# Nanobody substitutions against a DUF6966 domain-containing protein

The target, a DUF6966 domain-containing protein: MKQTDIYTEALICLRSILLADHPEFQNWIDWLERDIEDWNQRREVAHHLQAYGGMSSFNDLPSMRGNHNYIFGFLKSVCYAFGHLYGKREGISPEALMEECLHDVEQAAYHPHKALNRAIAQHLVQGDLQENLDRL

The starting nanobody, numbered sequentially along its chain: QVQLVQSGGGLVQAGGSLRLSCAASVRIEDILLMGWYRQAPGKQRELVADIDSDGDTYYADSGKGRFTISRDNAKNTVYLQMNRLKPEDTAVYYCHALYADGLIGSAWGQGTQVTVSS

The predicted pose of the binder on its target:
């Protein structure tokens, strides 16, 4: 099995959910594809961070369908946290930083359902969350 | 496969109360999240309340302050206590669970009608 880094996996899951639930938002689907490319090729996060500013931003998307909504909300917060912290923490690898972000967002008071978030984080780290999305 | 069996709906006058029950086929301590959705005629299914395995609860605005979700681990059952019912609460109520089964799985109960007369 090809090992995809955790941040890439999170972006892919966000894109997959958006494609499944709101294919009319091709602009954001394409936006996430570029985010994945920027990270994989250049270790850049600036484009993803721009998604969260202003009107009609990534935060203004309608709710995802059913169970996808829980996963989308959690991963969005995790990727936002990672984007703001990457390059600012000394002596930490991107993988270790993602694990810290997963834990911190899991524990944040504004993210209810800690047990569910813990399970989402586990599957993201294990690399099988994308397979899970098709079952949900 | 998790199975969810609902009970406790019915017809009630406005201002009255009902308690909905949802029994799970597995230990609810092992279920990641359980909750209640409702669907009124001509509307989309909407979240009402949920509770996770740590006991953290969420309430949608439509029932906040009137509805209480709780669990009884010994009976593998989650309850929705609905007080001060309004005609607008008339809907089919569905129990919902997210659970671990290698991957995250989901299950729905069969639905129960709640009718609130004016």
């Amino acid at each position: 099995m090809k090992q995809t880094d955790i941040y890439t996996e999170a972006l892919i899951c966000l894109r997959s959910i958006l494609l499944a639930d709101h294919p009319e938002f091709q602009n954001w689907i394409d936006w996430l594809e570029r985010d994945i490319e920027d990270w994989n090729q250049r270790r850049e996060v600036a484009h993803h961070l721009q998604a969260y500013g202003g009107m009609s931003s990534f935060n203004d998307l309608p709710s995802m369908r059913g169970n996808h909504n829980y996963i989308f909300g959690f991963l969005k917060s995790v990727c936002y946290a990672f984007g703001h912290l990457y390059g600012k923490r000394e002596g930490i690898s991107p993988e270790a930083l993602m694990e810290e972000c997963l834990h911190d967002v899991e524990q944040a008071a504004y993210h209810p359902h800690k047990a569910l978030n813990r399970a989402i984080a586990q599957h993201l780290v294990q690399g099988d969350l994308q397979e899970n999305l098709d079952r949900l | 496969q998790v199975q969810l069996v609902q009970s406790g709906g019915g017809l009630v006058q406005a201002g009255g109360s009902l308690r909905l029950s949802c029994a799970a086929s597995v230990r609810i301590e092992d279920i990641l999240l359980m909750g209640w959705y409702r669907q009124a005629p001509g509307k989309q299914r909407e979240l009402v309340a949920d509770i996770d395995s740590d006991g953290d609860t969420y309430y949608a605005d439509s029932g906040k302050g009137r509805f209480t979700i709780s669990r009884d681990n010994a009976k593998n059952t989650v309850y929705l206590q609905m007080n001060r019912l309004k005609p607008e609460d008339t809907a089919v109520y569905y129990c919902h669970a997210l659970y671990a089964d290698g991957l995250i799985g989901s299950a729905w109960g069969q639905g129960t009608q709640v009718t609130v007369s004016s």

None of these binders was made or tested, so every structure and binding effect here is a computed prediction.

## Ile104 to Leu

In the binder's CDR3, Ile104 lay against target Ala119, Ile120, His123 and Asn132, and its backbone hydrogen-bonded to Asn132. With Leu there, predicted affinity decreased, and the starting design remained the parent sequence. The candidate could not be placed reliably on the target, so its contacts offered no explanation.

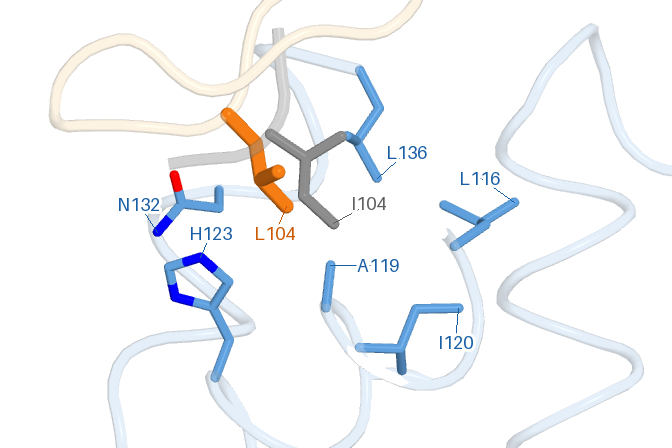
Ile104 to Leu near Ala119, His123 and Asn132, with the old side chain gray, the new one orange and target residues blue. The close-ups each come from a single predicted structure, whose polar contacts are dashed; the text follows the consensus of the predictions, so the two can differ.

## Leu103 to Val

The neighboring CDR3 residue, Leu103, rested on target Asp128, Asn132 and Arg135. The shorter Val scored below the parent sequence and was dropped. Its binding position was uncertain, leaving the cause open.

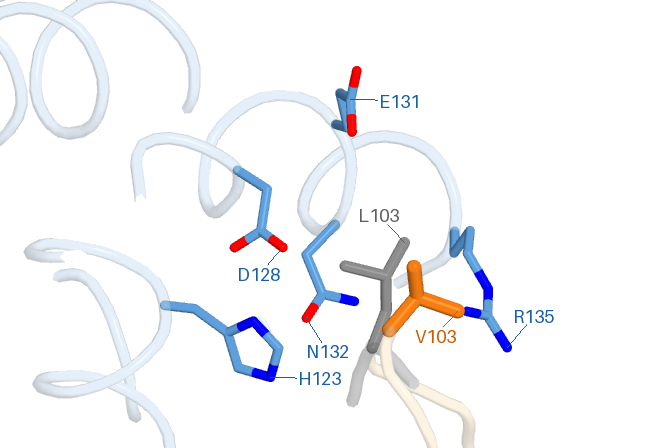
Leu103 to Val, overlaid on the earlier pose, near target Asp128, Asn132 and Arg135.

## Leu98 to Ile and Ile104 to Val

Binder Leu98, also in CDR3, touched target Asn67, Tyr70 and Leu116, while Ile104 covered the patch around target Ala119. This candidate was predicted to bind more weakly and was discarded. No dependable pose emerged. Altered branching at 98 or lost bulk at 104 could have spoiled the fit.

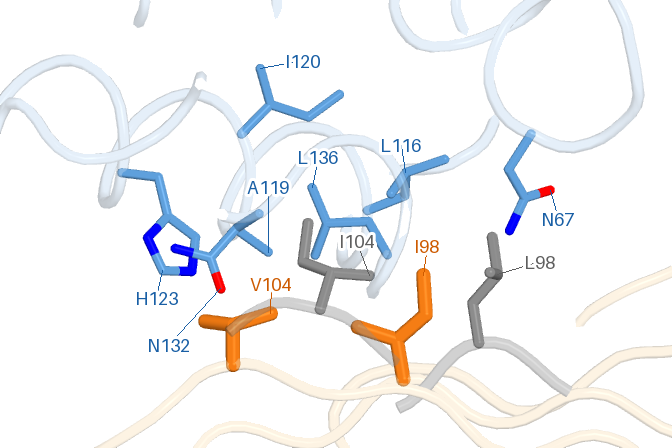
Leu98 to Ile and Ile104 to Val, with target Asn67, Leu116, Ala119 and His123.

## Asp52 to Ser

In CDR2, Asp52 contacted target His113 and hydrogen-bonded to the backbone of target Lys114. Ser was predicted to be harmless but no improvement, so Asp stayed. Ser hydrogen-bonded to His113 instead, while binder Tyr37 and His96 lost hydrogen bonds elsewhere. A small polar group seemed sufficient here, even without a charge.

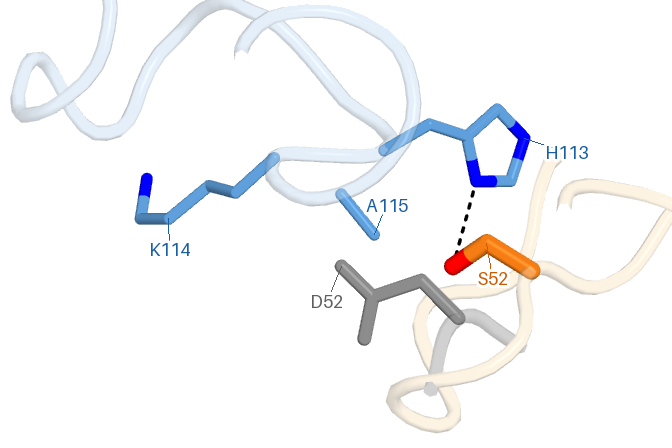
Asp52 to Ser beside target His113, Lys114 and Ala115.

## Ile104 to Leu and Gly105 to Gln

Binder Ile104 sat against target Ala119, Ile120, His123 and Asn132, and Gly105 only grazed target Leu136. Predicted affinity rose sharply, and this candidate became the parent sequence.

Leu104 kept the backbone hydrogen bond and met His123, Asn132 and Leu136, while Gln105 just brushed target Arg135. Since Leu104 alone had scored lower, the gain appeared to need Gln105. Such a faint contact hardly explained it, but replacing a flexible glycine may have steadied the loop in a shape that suited Leu.

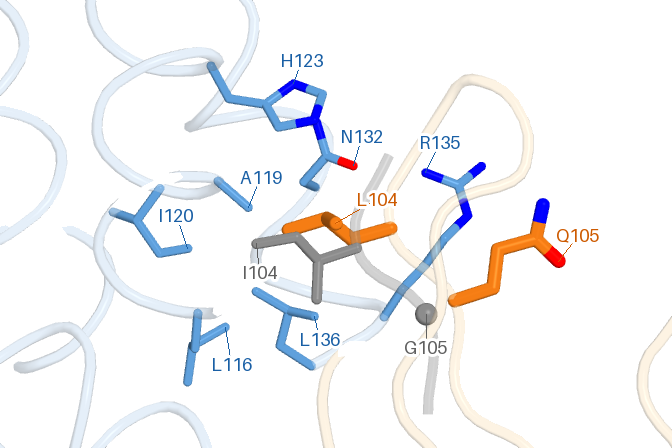
Ile104 to Leu and Gly105 to Gln, with target His123, Asn132, Arg135 and Leu136.

## Tyr58 to Gly

The ring of CDR2 Tyr58 leaned on target Tyr70 and Pro112. Removing it was predicted to be harmful, and Tyr was kept. Gly made only a glancing contact with target His113, and binder Asp54 lost its salt bridge to target Arg118. Losing the ring's packing surface was a plausible cause.

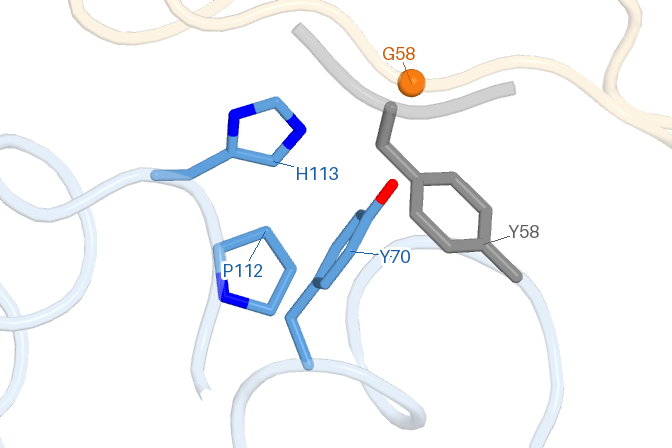
Tyr58 to Gly near target Tyr70, Pro112 and His113.

## Asp54 to Ala and Leu103 to Asp

CDR2 Asp54 formed a salt bridge with target Arg118, and binder Leu103 now touched target Glu131, Asn132 and Arg135. Predicted affinity fell steeply, so neither substitution was retained. The complex could not be modelled with confidence. The pair removed a favorable charge and put an acid near target Asp128 and Glu131, and either could have hurt.

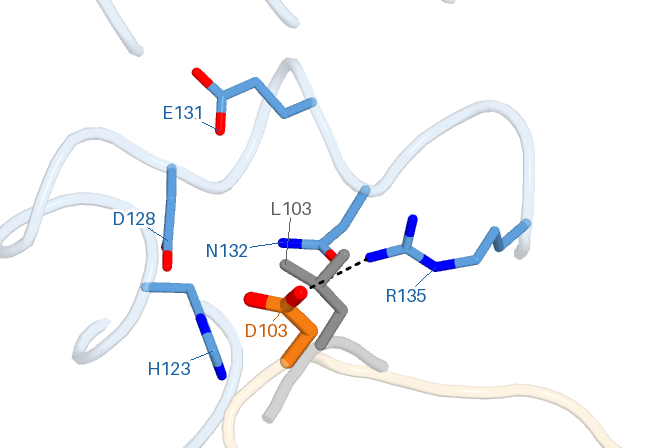
Leu103 to Asp among target Asp128, Glu131, Asn132 and Arg135.

## Asp56 to Ala and Tyr58 to Ile

CDR2 Asp56 lay against target His113 and hydrogen-bonded with it, and binder Tyr58 contacted target Tyr70 and Pro112. The candidate scored far below the parent sequence and was set aside. Its pose was unreliable. Losing a polar group and an aromatic ring together may have undermined this side of the interface.

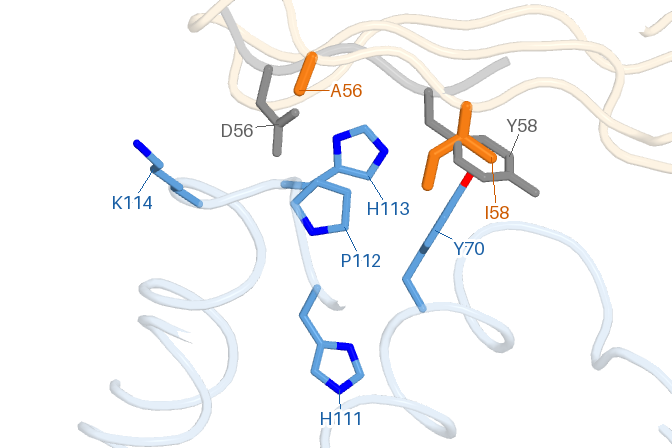
Asp56 to Ala and Tyr58 to Ile, with target Tyr70, Pro112 and His113.

## Leu103 to Val alongside Leu104 and Gln105

In the current parent sequence, Leu103 reached target Glu131, Asn132 and Arg135. With Val, predicted affinity increased, and the substitution was carried forward.

Val103 settled against target Asp128 and Asn132. Binder His96 regained a hydrogen bond to target Asn67 and binder Leu98 gained contact with target Leu116, although the Asp54 salt bridge disappeared. The same substitution had scored lower in the starting design, so compact Val probably suited the loop only after positions 104 and 105 had changed.

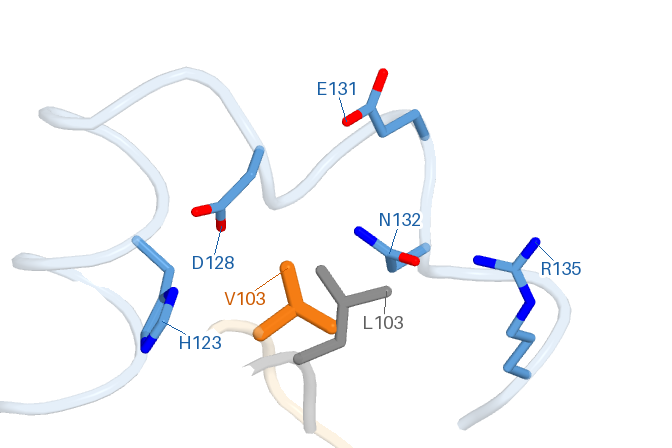
Leu103 to Val near target Asp128, Glu131 and Asn132.

## Asp56 to Asn and Tyr58 to Asp

The backbone of binder Asp56 hydrogen-bonded to target His113, while Tyr58 now only skimmed target Tyr70 and His113. This pair was predicted to bind much more weakly and was dropped. No trustworthy pose was found. Such light side-chain contacts did not explain the loss, though the original residues may have supported the shape of CDR2.

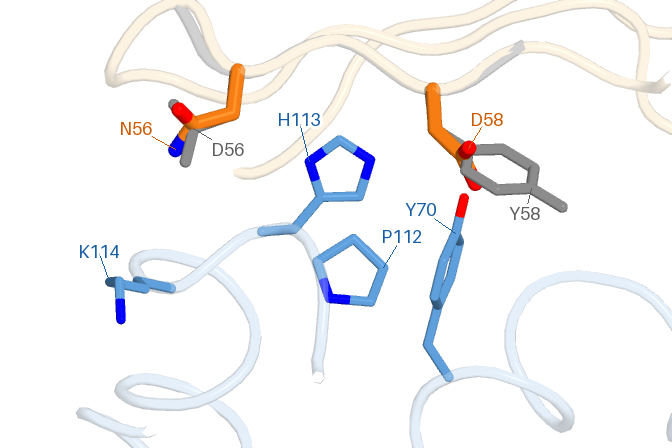
Asp56 to Asn and Tyr58 to Asp, overlaid on the earlier pose, near target Tyr70, Pro112 and His113.

## Leu33 to Met and Asp52 to Arg

CDR1 Leu33 nestled against target Tyr70 and His113, and binder Asp52 hydrogen-bonded to that same histidine. Predicted affinity decreased greatly, and the parent sequence stood. The candidate's placement was uncertain. A long, positive Arg might fit poorly near target Lys114, where small Ser had been tolerated, but Met could also have contributed.

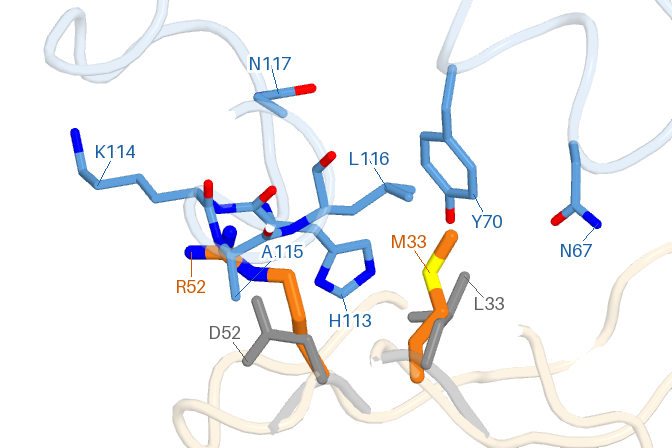
Leu33 to Met and Asp52 to Arg, overlaid on the earlier pose, with target Tyr70, His113 and Lys114.

## Val103 to Leu and Leu104 to Ile

Binder Val103 touched target Asp128 and Asn132, and Leu104 touched target His123 and Leu136. Restoring both starting residues while keeping Gln105 scored far below the parent sequence, and was not adopted.

Yet Leu103 added target Arg135, and Ile104 added target Ala119, Ile120 and Asn132, so the contacts did not account for the result. This candidate was simply the starting design plus Gln105, which suggested that Gln needed the right neighbors to help.

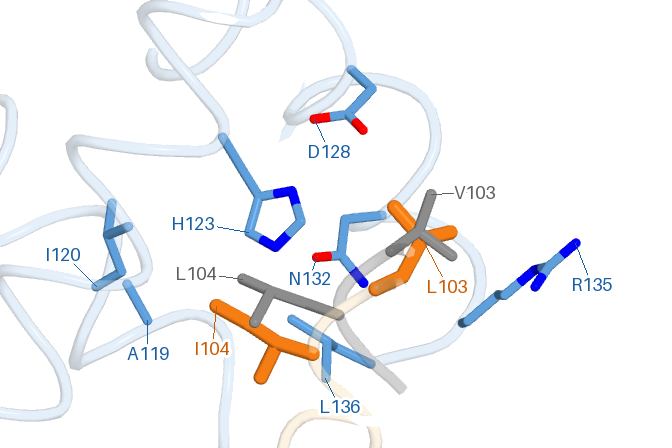
Val103 to Leu and Leu104 to Ile, with target Ala119, His123, Asn132 and Arg135.

## Asp56 to Ser and Leu104 to Ile

Binder Asp56 held target His113 through a backbone hydrogen bond, and Leu104 lay on target His123 and Leu136. The combination was predicted to be very harmful and was discarded. It gave no reliable binding geometry. Both positions had featured in earlier paired losses, so neither could be singled out.

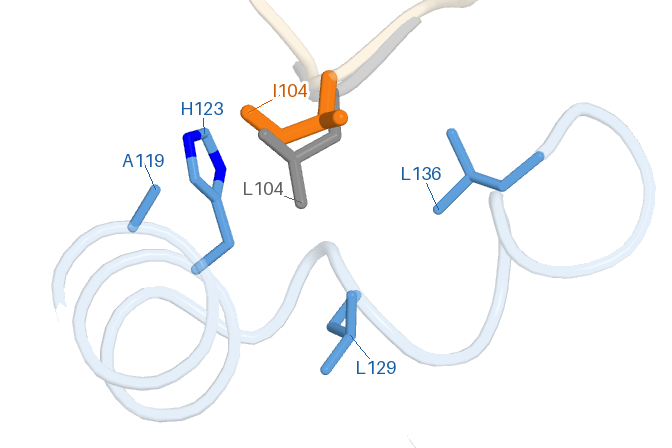
Leu104 to Ile, overlaid on the earlier pose, near target Ala119, His123 and Leu136.

## Asp54 to Leu and Leu98 to His

Binder Asp54 was now only lightly in contact with target Ala115 and Arg118, while Leu98 pressed against target Asn67 and Leu116. Predicted affinity fell a long way, and both original residues stayed. The pose was too uncertain to interpret. Polar His may have suited Leu116 poorly, and Leu at 54 could not pair with Arg118's charge.

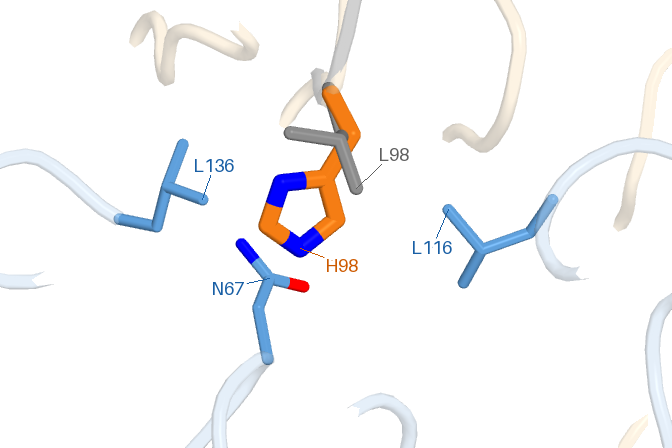
Leu98 to His, overlaid on the earlier pose, with target Asn67, Leu116 and Leu136.

## Leu33 to Ser

Binder Leu33 sat against the rings of target Tyr70 and His113. With Ser, the candidate was predicted to bind far more weakly, so Leu remained. No convincing pose was obtained, but this single substitution isolated the position. A small hydroxyl side chain probably could not replace Leu's nonpolar packing against those rings.

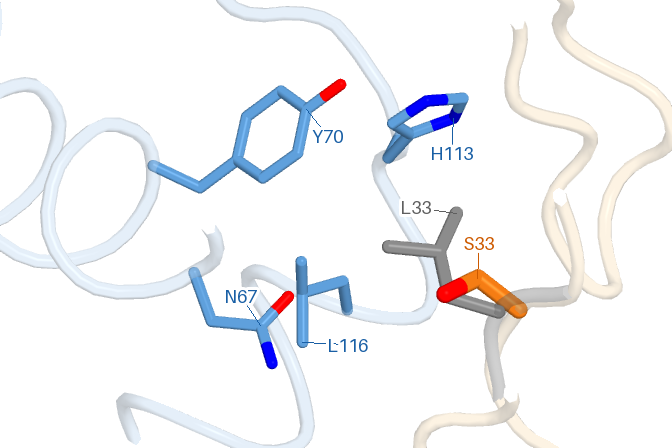
Leu33 to Ser, overlaid on the earlier pose, near target Tyr70 and His113.

## Leu32 to Ile

In CDR1, Leu32 contacted target Ala119. Ile was predicted to be helpful, and this candidate became the parent sequence.

Ile32 reached target Leu116 as well as Ala119. Binder Asp52 also traded its hydrogen bond to target His113 for bonds to the backbone of target Lys114 and Ala115. The different branching probably fitted this nonpolar helix face better, perhaps reseating CDR2 too.

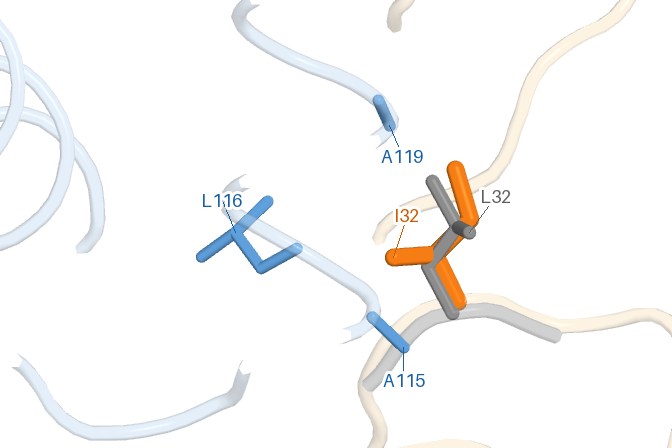
Leu32 to Ile against target Ala115, Leu116 and Ala119.

## Val103 to Phe

Binder Val103 rested on target Asp128 and Asn132. Predicted affinity decreased with Phe, and Val was retained. The ring touched Asn132 and target Arg135, while binder Ile32 and Leu104 both lost contact with target Ala119. The extra bulk may have shifted the binder away from that helix.

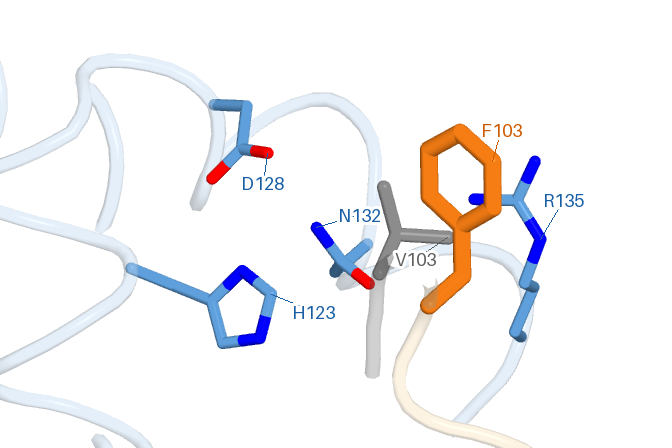
Val103 to Phe near target Asp128, Asn132 and Arg135.

## Leu104 to Ile and Gln105 to Glu

Binder Leu104 covered target Ala119, His123 and Leu136, and Gln105 grazed target Arg135 and Leu136. The candidate scored below the parent sequence and was not kept.

Ile104 held the same partners and added a backbone hydrogen bond to target Asn132, and Glu105 formed a salt bridge with Arg135. Binder Val103 lost target Asp128, but the contacts gave no clear explanation. An exposed salt bridge often gains little over hydration, and the two substitutions could not be separated.

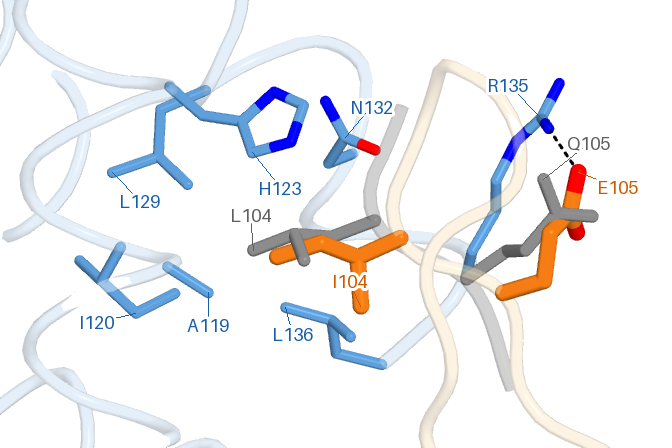
Leu104 to Ile and Gln105 to Glu, with target His123, Asn132, Arg135 and Leu136.

## The resulting design

The best design carried Leu32 to Ile, Leu103 to Val, Ile104 to Leu and Gly105 to Gln. It had a confidently modelled interface and was predicted to bind far more tightly than the start.

Its sequence: QVQLVQSGGGLVQAGGSLRLSCAASVRIEDIILMGWYRQAPGKQRELVADIDSDGDTYYADSGKGRFTISRDNAKNTVYLQMNRLKPEDTAVYYCHALYADGVLQSAWGQGTQVTVSS

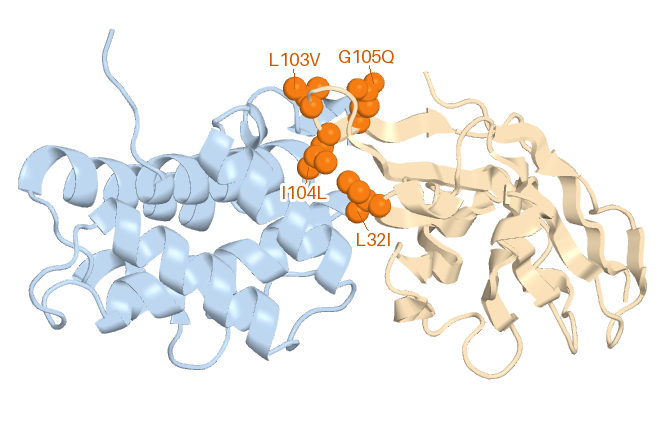
The final complex, with the target pale blue, the binder pale orange and the substituted side chains as orange spheres.

## What this target wants from a binder

The predictions favored aliphatic side chains over the target's nonpolar surfaces: binder Ile32 on Leu116 and Ala119, Leu33 on Tyr70 and His113, Leu98 on Asn67, Leu116 and Leu136, and Leu104 on Ala119, His123 and Leu136. In CDR3, they favored Val103, Leu104 and Gln105 as a set, since the Val and Leu each scored lower when placed alone in the starting design.

Around the target's His113 loop, the models favored small polar groups. Binder Asp52 bonded to the target backbone, with Ser about as good, and the backbone of Asp56 bonded to His113. Binder Asp54 paired with target Arg118, though that bridge came and went. Binder Asp50 and His96 hydrogen-bonded to target Tyr70 and Asn67, respectively, but were never varied.

The clearest things to avoid, by these predictions, were Ser at binder position 33, Gly at 58 and Phe at 103. Arg at 52, His at 98, Asp at 103 and replacements of Asp54 or Asp56 were suspect, but appeared only in pairs. Extra contacts, even a new salt bridge, did not reliably raise predicted affinity.